The target is SACOL2570, a putative bacterial acetyltransferase, and the sequence used here may be only part of the protein. Its binding site combines strands bearing hydrophobic side chains and lysines with surrounding loops and a little helix.

Target sequence: MYLLAYIREYAWVGAGATILPGVCIGRHAIVGAGSVVTKDVPDYAVAVGNPAKVIKMLDKEKFQED

Starting antibody Fv: VH: QVQLVQSGAEVKKPGASVKVSCKASGYTFGAYFMTWVRQAPGQGLEWMGWIFPPLGRTNYAQRLQGRVTMTTDTSTSTAYMELRSLRSDDTAVYYCARDDLENEEGSGSALDPWGQGTLVTVSS VL: DIQMTQSPSSLSASVGDRVTITCRASQSVGDQLNWYQQKPGKAPKLLISAASGLGSGVPSRFSGSGSGTDFTLTISSLQPDDFATYYCQQGWYDPTTFGQGTKLEIK

Modelled complex:
Amino acid sequence: MYLLAYIREYAWVGAGATILPGVCIGRHAIVGAGSVVTKDVPDYAVAVGNPAKVIKMLDKEKFQED
Amino acid sequence: QVQLVQSGAEVKKPGASVKVSCKASGYTFGAYFMTWVRQAPGQGLEWMGWIFPPLGRTNYAQRLQGRVTMTTDTSTSTAYMELRSLRSDDTAVYYCARDDLENEEGSGSALDPWGQGTLVTVSS
Amino acid sequence: DIQMTQSPSSLSASVGDRVTITCRASQSVGDQLNWYQQKPGKAPKLLISAASGLGSGVPSRFSGSGSGTDFTLTISSLQPDDFATYYCQQGWYDPTTFGQGTKLEIK
Repeated sequence: MYLLAYIREYAWVGAGATILPGVCIGRHAIVGAGSVVTKDVPDYAVAVGNPAKVIKMLDKEKFQED
Repeated sequence: QVQLVQSGAEVKKPGASVKVSCKASGYTFGAYFMTWVRQAPGQGLEWMGWIFPPLGRTNYAQRLQGRVTMTTDTSTSTAYMELRSLRSDDTAVYYCARDDLENEEGSGSALDPWGQGTLVTVSS
Repeated sequence: DIQMTQSPSSLSASVGDRVTITCRASQSVGDQLNWYQQKPGKAPKLLISAASGLGSGVPSRFSGSGSGTDFTLTISSLQPDDFATYYCQQGWYDPTTFGQGTKLEIK
């Protein structure tokens, strides 16, 4: 059985990040370089670390032209 | 050693523009948000906005929307903040600060280091 | 925008005193609250990140606590170098916001 990782539109994933199977990286999310993402990252969230932790929520009102 | 070195003080007249530079060294410039904060004489800290260099994405303070532009030049590791249509109440020290995302324990988003500040005086 | 309210706005204290400064957010910011020290003519300096994480090179007499909406910066025994203005900042919501500052003066 294969579990896929999903990277949604406009997400940015830094160099050397590891995204585990079954994880979704939300729209406009930012994953810091070298992070290990073990759980979904919400839309507009910034996540860093190993294991990655959401540390900031970007202002979605500033992304009006997806 | 991480450093942010800003351009020198400027004196401007109302209606002019100013562009302050912030040269970064000692870290991977394109991996961090760069935040601009200003401080009017005797006042507190006012967030102006940030830029995320890999995407060129910005978010500006609502009060400054339409008057401010933040840019970067990755080849020189330099961030820029331009403020247009200057008024006397734009007189302030302008700081750049790196939004530190290197915390491996996920301790959070904090501004470190700060540039030395750039005094912009707007007078008639 | 999240409003950050510091108390007190100013305070006088003597070397050796224990000082507590508080910061209240208008809504929960989790643990994403930072403290900065600023001396006249200088840029702010990070003291505390993520409510309680001591910044690099910051003396252990500084400590932070709190989560959600109520946060505290404590200086356990004031030194002459500690007379400055202190700012809290929430880093969770965009836009980030600062408290109005607390000026700590020598008594």

All structures here are models, and every binding outcome is a prediction computed from them rather than measured. Residues are numbered sequentially along each chain, not by an antibody scheme. Each variant is made from the best design so far, called the parent.

What happens when heavy-chain L101F and G108R join light-chain D94E? Heavy-chain Leu101 grazes target Val46, Val48 and Ile55, and Gly108 grazes the same isoleucine. Light-chain Asp94 hydrogen-bonds to the backbone of target Met57 and Asp59 and rests against Leu58 and Asp59.

Prediction: The variant is expected to be a far weaker binder and is dropped. It cannot be placed reliably on the target. All three side chains grow, so crowding is plausible, but no single mutation can be blamed.

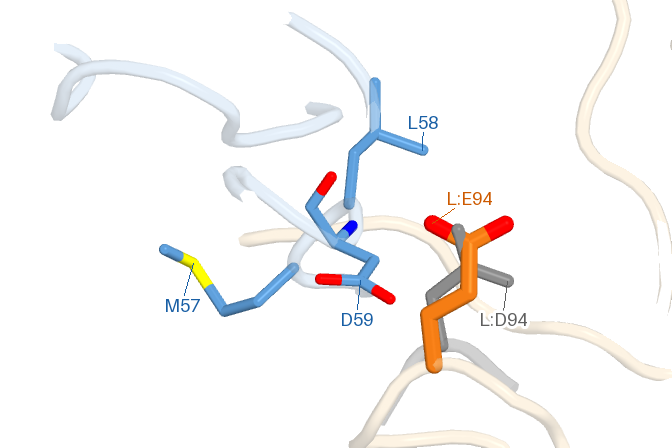
Light-chain D94E laid onto the parent's pose beside target Met57, Leu58 and Asp59, with the old side chain gray, the new orange and the target blue. Here and below, any dashes link polar atoms that lie close in one sampled model; a bond that most other predictions lack is treated as absent in the text.

What does light-chain W92F do? In CDR-L3, Trp92 lies along target Val54, Ile55, Lys56 and Met57, sharing a backbone hydrogen bond with the last.

Prediction: This is predicted to boost binding, and the variant becomes the parent. Phenylalanine keeps those contacts, and its smaller ring may fit the strand better. Light-chain Tyr93 now meets target Met57, while light-chain Asp94 leaves target Leu58 and replaces heavy-chain Asp99 and Ser109 as a partner of target Lys56.

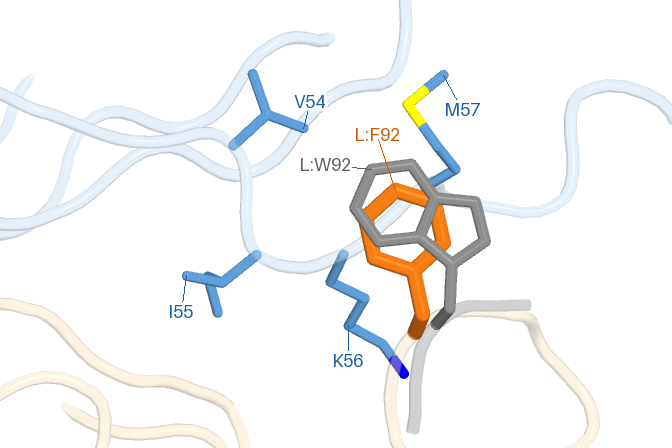
Light-chain W92F with target Val54 through Met57.

How about light-chain G30Y, at a CDR-L1 position with no steady target contact?

Prediction: Predicted affinity is about the same, so the parent stays. Light-chain Asp94 regains target Leu58, but the tyrosine itself finds no lasting partner.

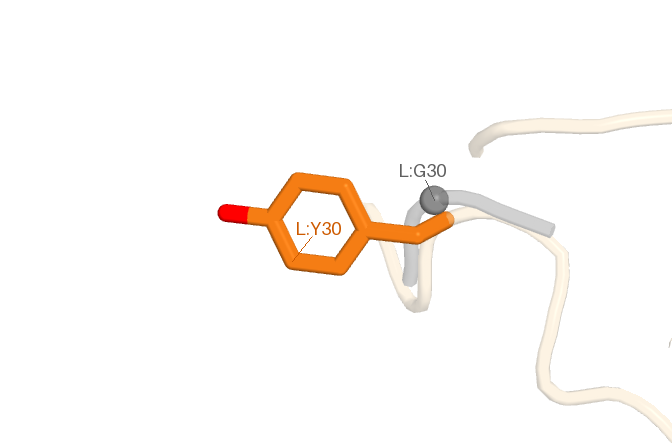
Light-chain G30Y, with no target residue close enough to draw.

What follows from light-chain G91T? This CDR-L3 glycine hydrogen-bonds through its backbone to target Lys56.

Prediction: Predicted affinity increases, and the mutation is kept. The backbone bond persists, and target Lys56 switches from light-chain Asp94 back to heavy-chain Asp99 and Ser109. Heavy-chain Asn59 gains a hydrogen bond to target Lys62, though light-chain Tyr93 leaves target Met57. Threonine, less flexible than glycine, may steady the loop.

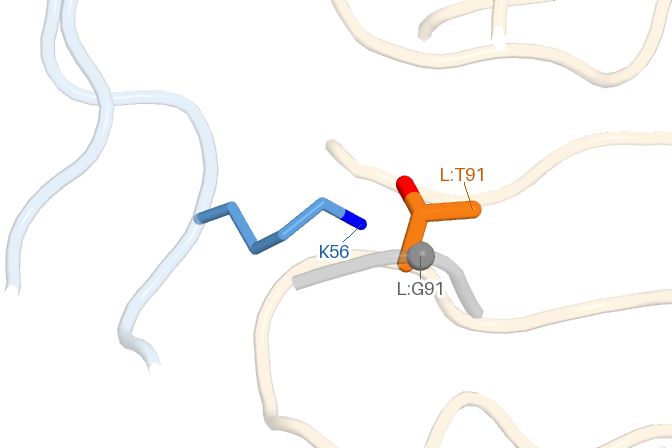
Light-chain G91T with target Lys56.

How does heavy-chain P54K fare, where a CDR-H2 proline sits against target Trp12?

Prediction: It is expected to hurt and is set aside. Lysine still touches Trp12, but heavy-chain Asn59 loses its hydrogen bond to target Lys62. A rigid, nonpolar ring probably suits this spot better than a flexible, charged chain.

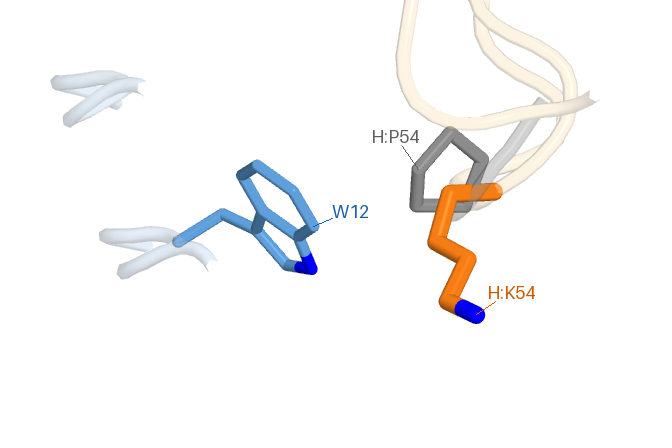
Heavy-chain P54K with target Trp12.

And heavy-chain F52T? In the same loop, Phe52 contacts target Trp12 and Ile30.

Prediction: Predicted affinity decreases sharply, and the parent stands. No dependable bound arrangement emerges. Threonine is probably too small and polar to cover this hydrophobic patch.

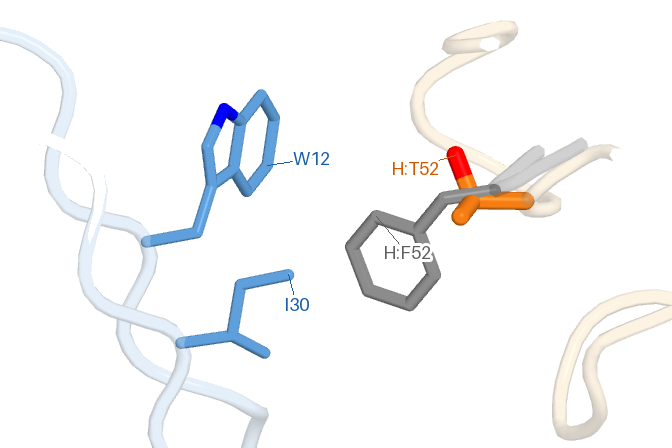
Heavy-chain F52T with target Trp12 and Ile30.

What if heavy-chain L55I, R57L and G108S come together? Leu55 touches target Trp12, Arg57 touches target Phe63, and Gly108 brushes target Ile55.

Prediction: The combination is predicted to diminish binding and is discarded. Those contacts survive, while heavy-chain Leu57 and Ser107 reach target Lys62 and Val48, respectively. However, heavy-chain Asn59 and Tyr60 lose hydrogen bonds to target Lys62, and heavy-chain Asp99 loses its salt bridge to target Lys56. These polar losses may outweigh the added packing.

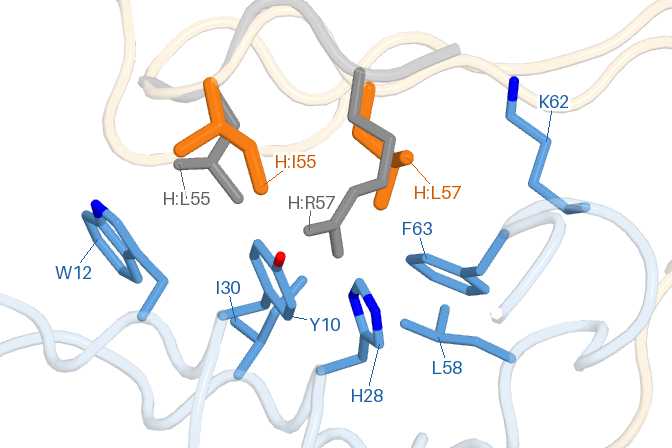
Heavy-chain R57L and L55I with target residues including Trp12, Lys62 and Phe63.

What comes of heavy-chain D100N, N103F, G106D and S107P? None of the original CDR-H3 residues at these positions touches the target consistently.

Prediction: This variant is expected to be a stronger binder, and all four mutations carry forward. Phe103 covers target Val48 and Gly49, and Pro107 meets target Val48 and Lys53, while the other two remain unengaged. New nonpolar packing is a likely reason, though the credit belongs to the group.

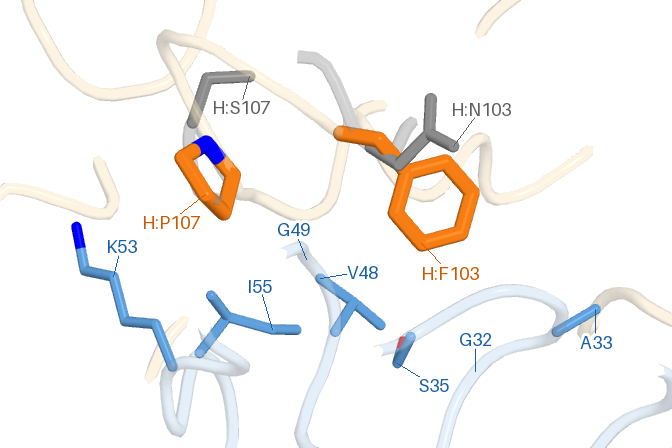
Heavy-chain N103F and S107P with target residues including Val48, Gly49 and Lys53.

What does heavy-chain L55I do alone, at the leucine that leans on target Trp12?

Prediction: It is expected to make little difference and is not kept. Isoleucine preserves the contact, which suggests that the earlier loss involved heavy-chain R57L, G108S or the combination.

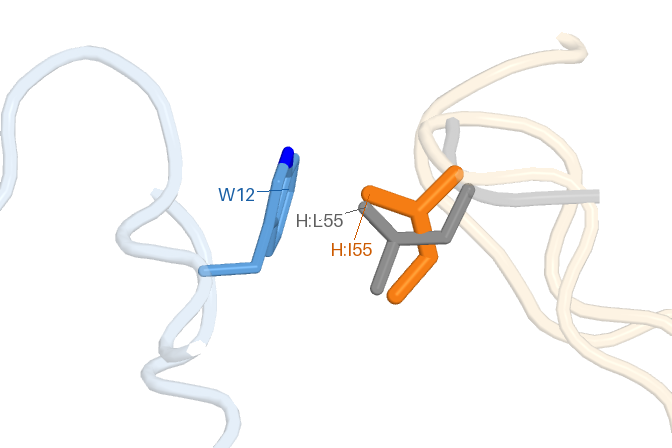
Heavy-chain L55I with target Trp12.

What about light-chain D31E? This CDR-L1 aspartate forms a salt bridge with target Lys53.

Prediction: Predicted affinity decreases, so aspartate stays. Glutamate forms the same bridge, leaving the result unexplained by contacts. Its longer side chain may cost more to hold in place.

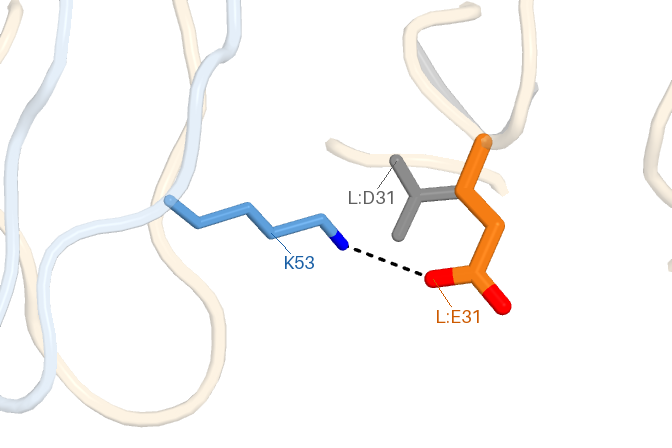
Light-chain D31E with target Lys53.

How does heavy-chain L55W compare, again replacing the leucine beside target Trp12?

Prediction: Expected binding is roughly unchanged, and the parent remains. Tryptophan touches target Trp12, His28, Ile30, Leu58 and Phe63 and hydrogen-bonds to the backbone of Tyr10. Losses elsewhere may cancel these gains: heavy-chain Trp50 leaves target Leu58, and heavy-chain Asn59 and Tyr60 lose their bonds to target Lys62.

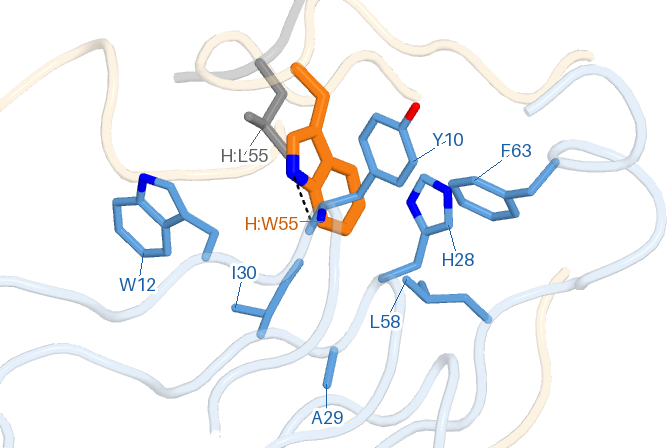
Heavy-chain L55W with target residues including Tyr10, Trp12, His28 and Phe63.

What results from heavy-chain P54A, R57L and F103N plus light-chain F92Y? In that order, the old residues touch target Trp12, Phe63, the Val48–Gly49 pair, and Val54 through Met57.

Prediction: Together they are expected to hurt, and none is retained. Ala54 and Leu57 keep their partners. Asn103 trades packing against target Gly49 for a bond to the backbone of target Ala33, and Tyr92 loses contact with target Lys56. Target Lys62 also loses its bonds to heavy-chain Asn59 and Tyr60. Any of these losses could contribute.

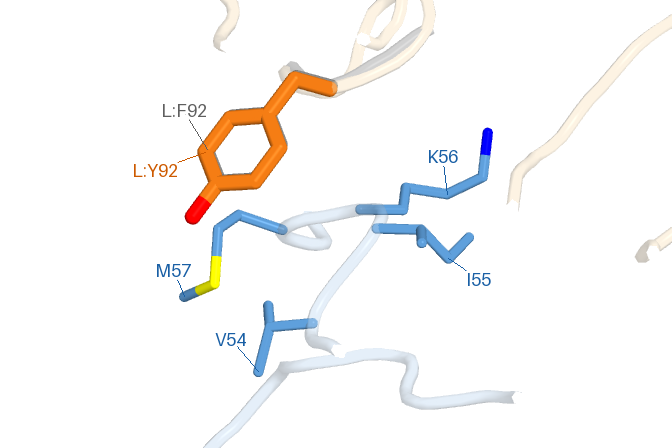
Light-chain F92Y with target Val54 through Met57.

What is the effect of light-chain D94N? In CDR-L3, Asp94 pairs backbone to backbone with target Met57 and touches Leu58 and Asp59.

Prediction: The mutation is predicted to diminish binding greatly and is rejected. The model gives no trustworthy placement. Asparagine is similar in size but neutral, so the negative charge probably matters, perhaps because target Lys56 is nearby.

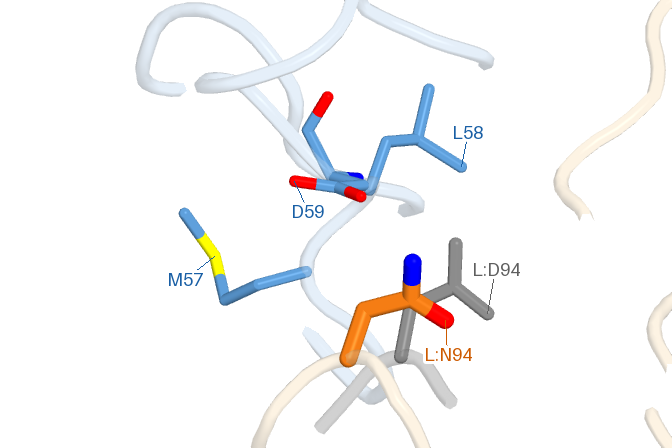
Light-chain D94N with target Met57, Leu58 and Asp59.

Where does heavy-chain A31G lead? This CDR-H1 alanine has no persistent target contact.

Prediction: Predicted affinity holds about level, and alanine stays. Glycine is likewise unengaged, which may explain the tolerance, although heavy-chain Asn59 loses its bond to target Lys62.

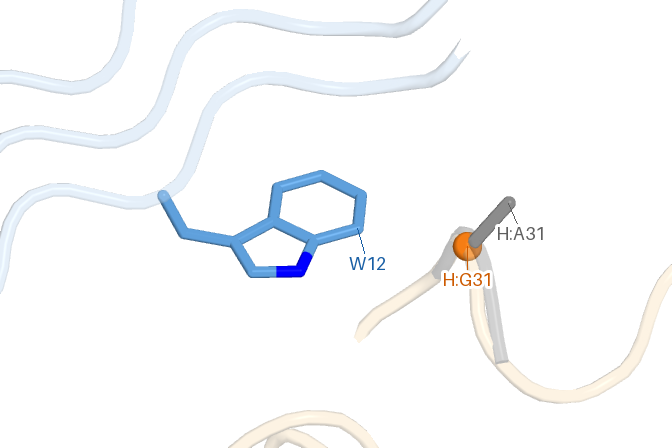
Heavy-chain A31G with target Trp12.

And light-chain D94G, at the aspartate lying along target Met57, Leu58 and Asp59?

Prediction: It is expected to hurt severely, leaving the parent in place. The bound geometry is again uncertain. Glycine removes the charge and loosens the backbone. The loss with asparagine points to charge, while the earlier glutamate combination hints, less firmly, that length matters too.

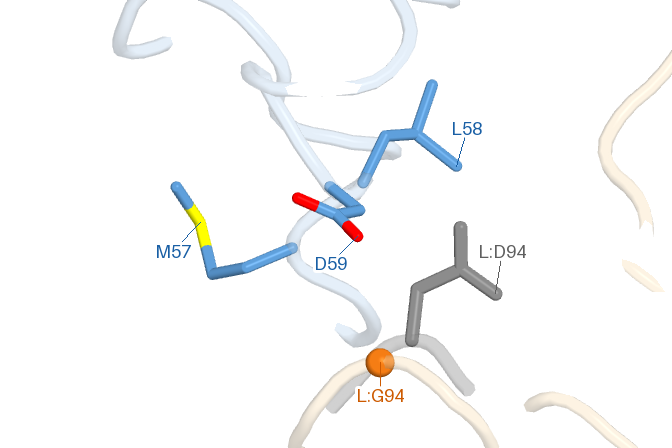
Light-chain D94G laid onto the parent's pose beside target Met57, Leu58 and Asp59.

What do heavy-chain Y32N, E102Q and F103W do together? Tyr32 in CDR-H1 has no steady contact. In CDR-H3, Glu102 skims target Val48, and Phe103 covers target Val48 and Gly49.

Prediction: The set is expected to help and is adopted. Trp103 keeps both contacts and extends to target Gly34 and Asn50, while the other two positions gain none. The broader ring plausibly contributes, but its effect is not isolated from theirs.

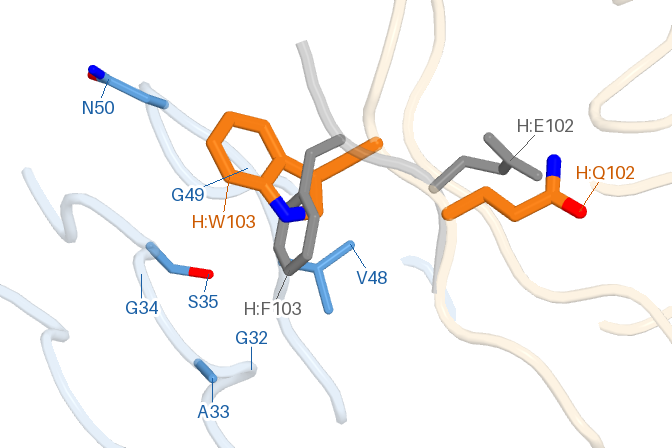
Heavy-chain F103W and E102Q with target residues including Gly34, Val48, Gly49 and Asn50.

This variant is the best overall, with a confidently modelled interface and far stronger predicted binding than the start. It carries light-chain G91T and W92F, and heavy-chain Y32N, D100N, E102Q, N103W, G106D and S107P.

Final design: VH: QVQLVQSGAEVKKPGASVKVSCKASGYTFGANFMTWVRQAPGQGLEWMGWIFPPLGRTNYAQRLQGRVTMTTDTSTSTAYMELRSLRSDDTAVYYCARDNLQWEEDPGSALDPWGQGTLVTVSS VL: DIQMTQSPSSLSASVGDRVTITCRASQSVGDQLNWYQQKPGKAPKLLISAASGLGSGVPSRFSGSGSGTDFTLTISSLQPDDFATYYCQQTFYDPTTFGQGTKLEIK

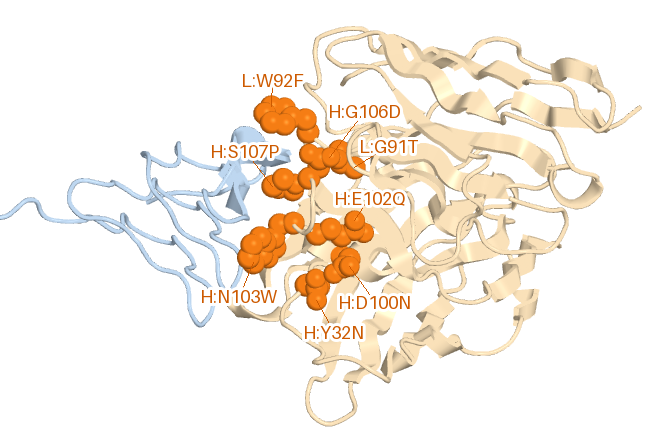
The final complex, with the target pale blue, the binder pale orange and side chains that differ from the start as orange spheres.

Along target Val54 through Asp59, the predictions favor a CDR-L3 that makes backbone hydrogen bonds, with light-chain threonine at 91, phenylalanine at 92 and, above all, aspartate at 94. Against target Trp12, they favor aromatic heavy-chain Phe52, rigid Pro54 and a hydrophobic residue at 55, where size is more forgiving. Near target Val48 and Lys53, they favor a large aromatic at heavy-chain 103 and proline at 107, though that evidence comes from grouped mutations.

They also favor polar partners for the target's lysines: light-chain Asp31 for Lys53, heavy-chain Ser109 for Lys56, and heavy-chain Asn59 and the Tyr60 backbone for Lys62. They argue against neutralizing light-chain Asp94, lengthening light-chain Asp31, removing the ring of heavy-chain Phe52, or counting on new packing that displaces existing hydrogen bonds.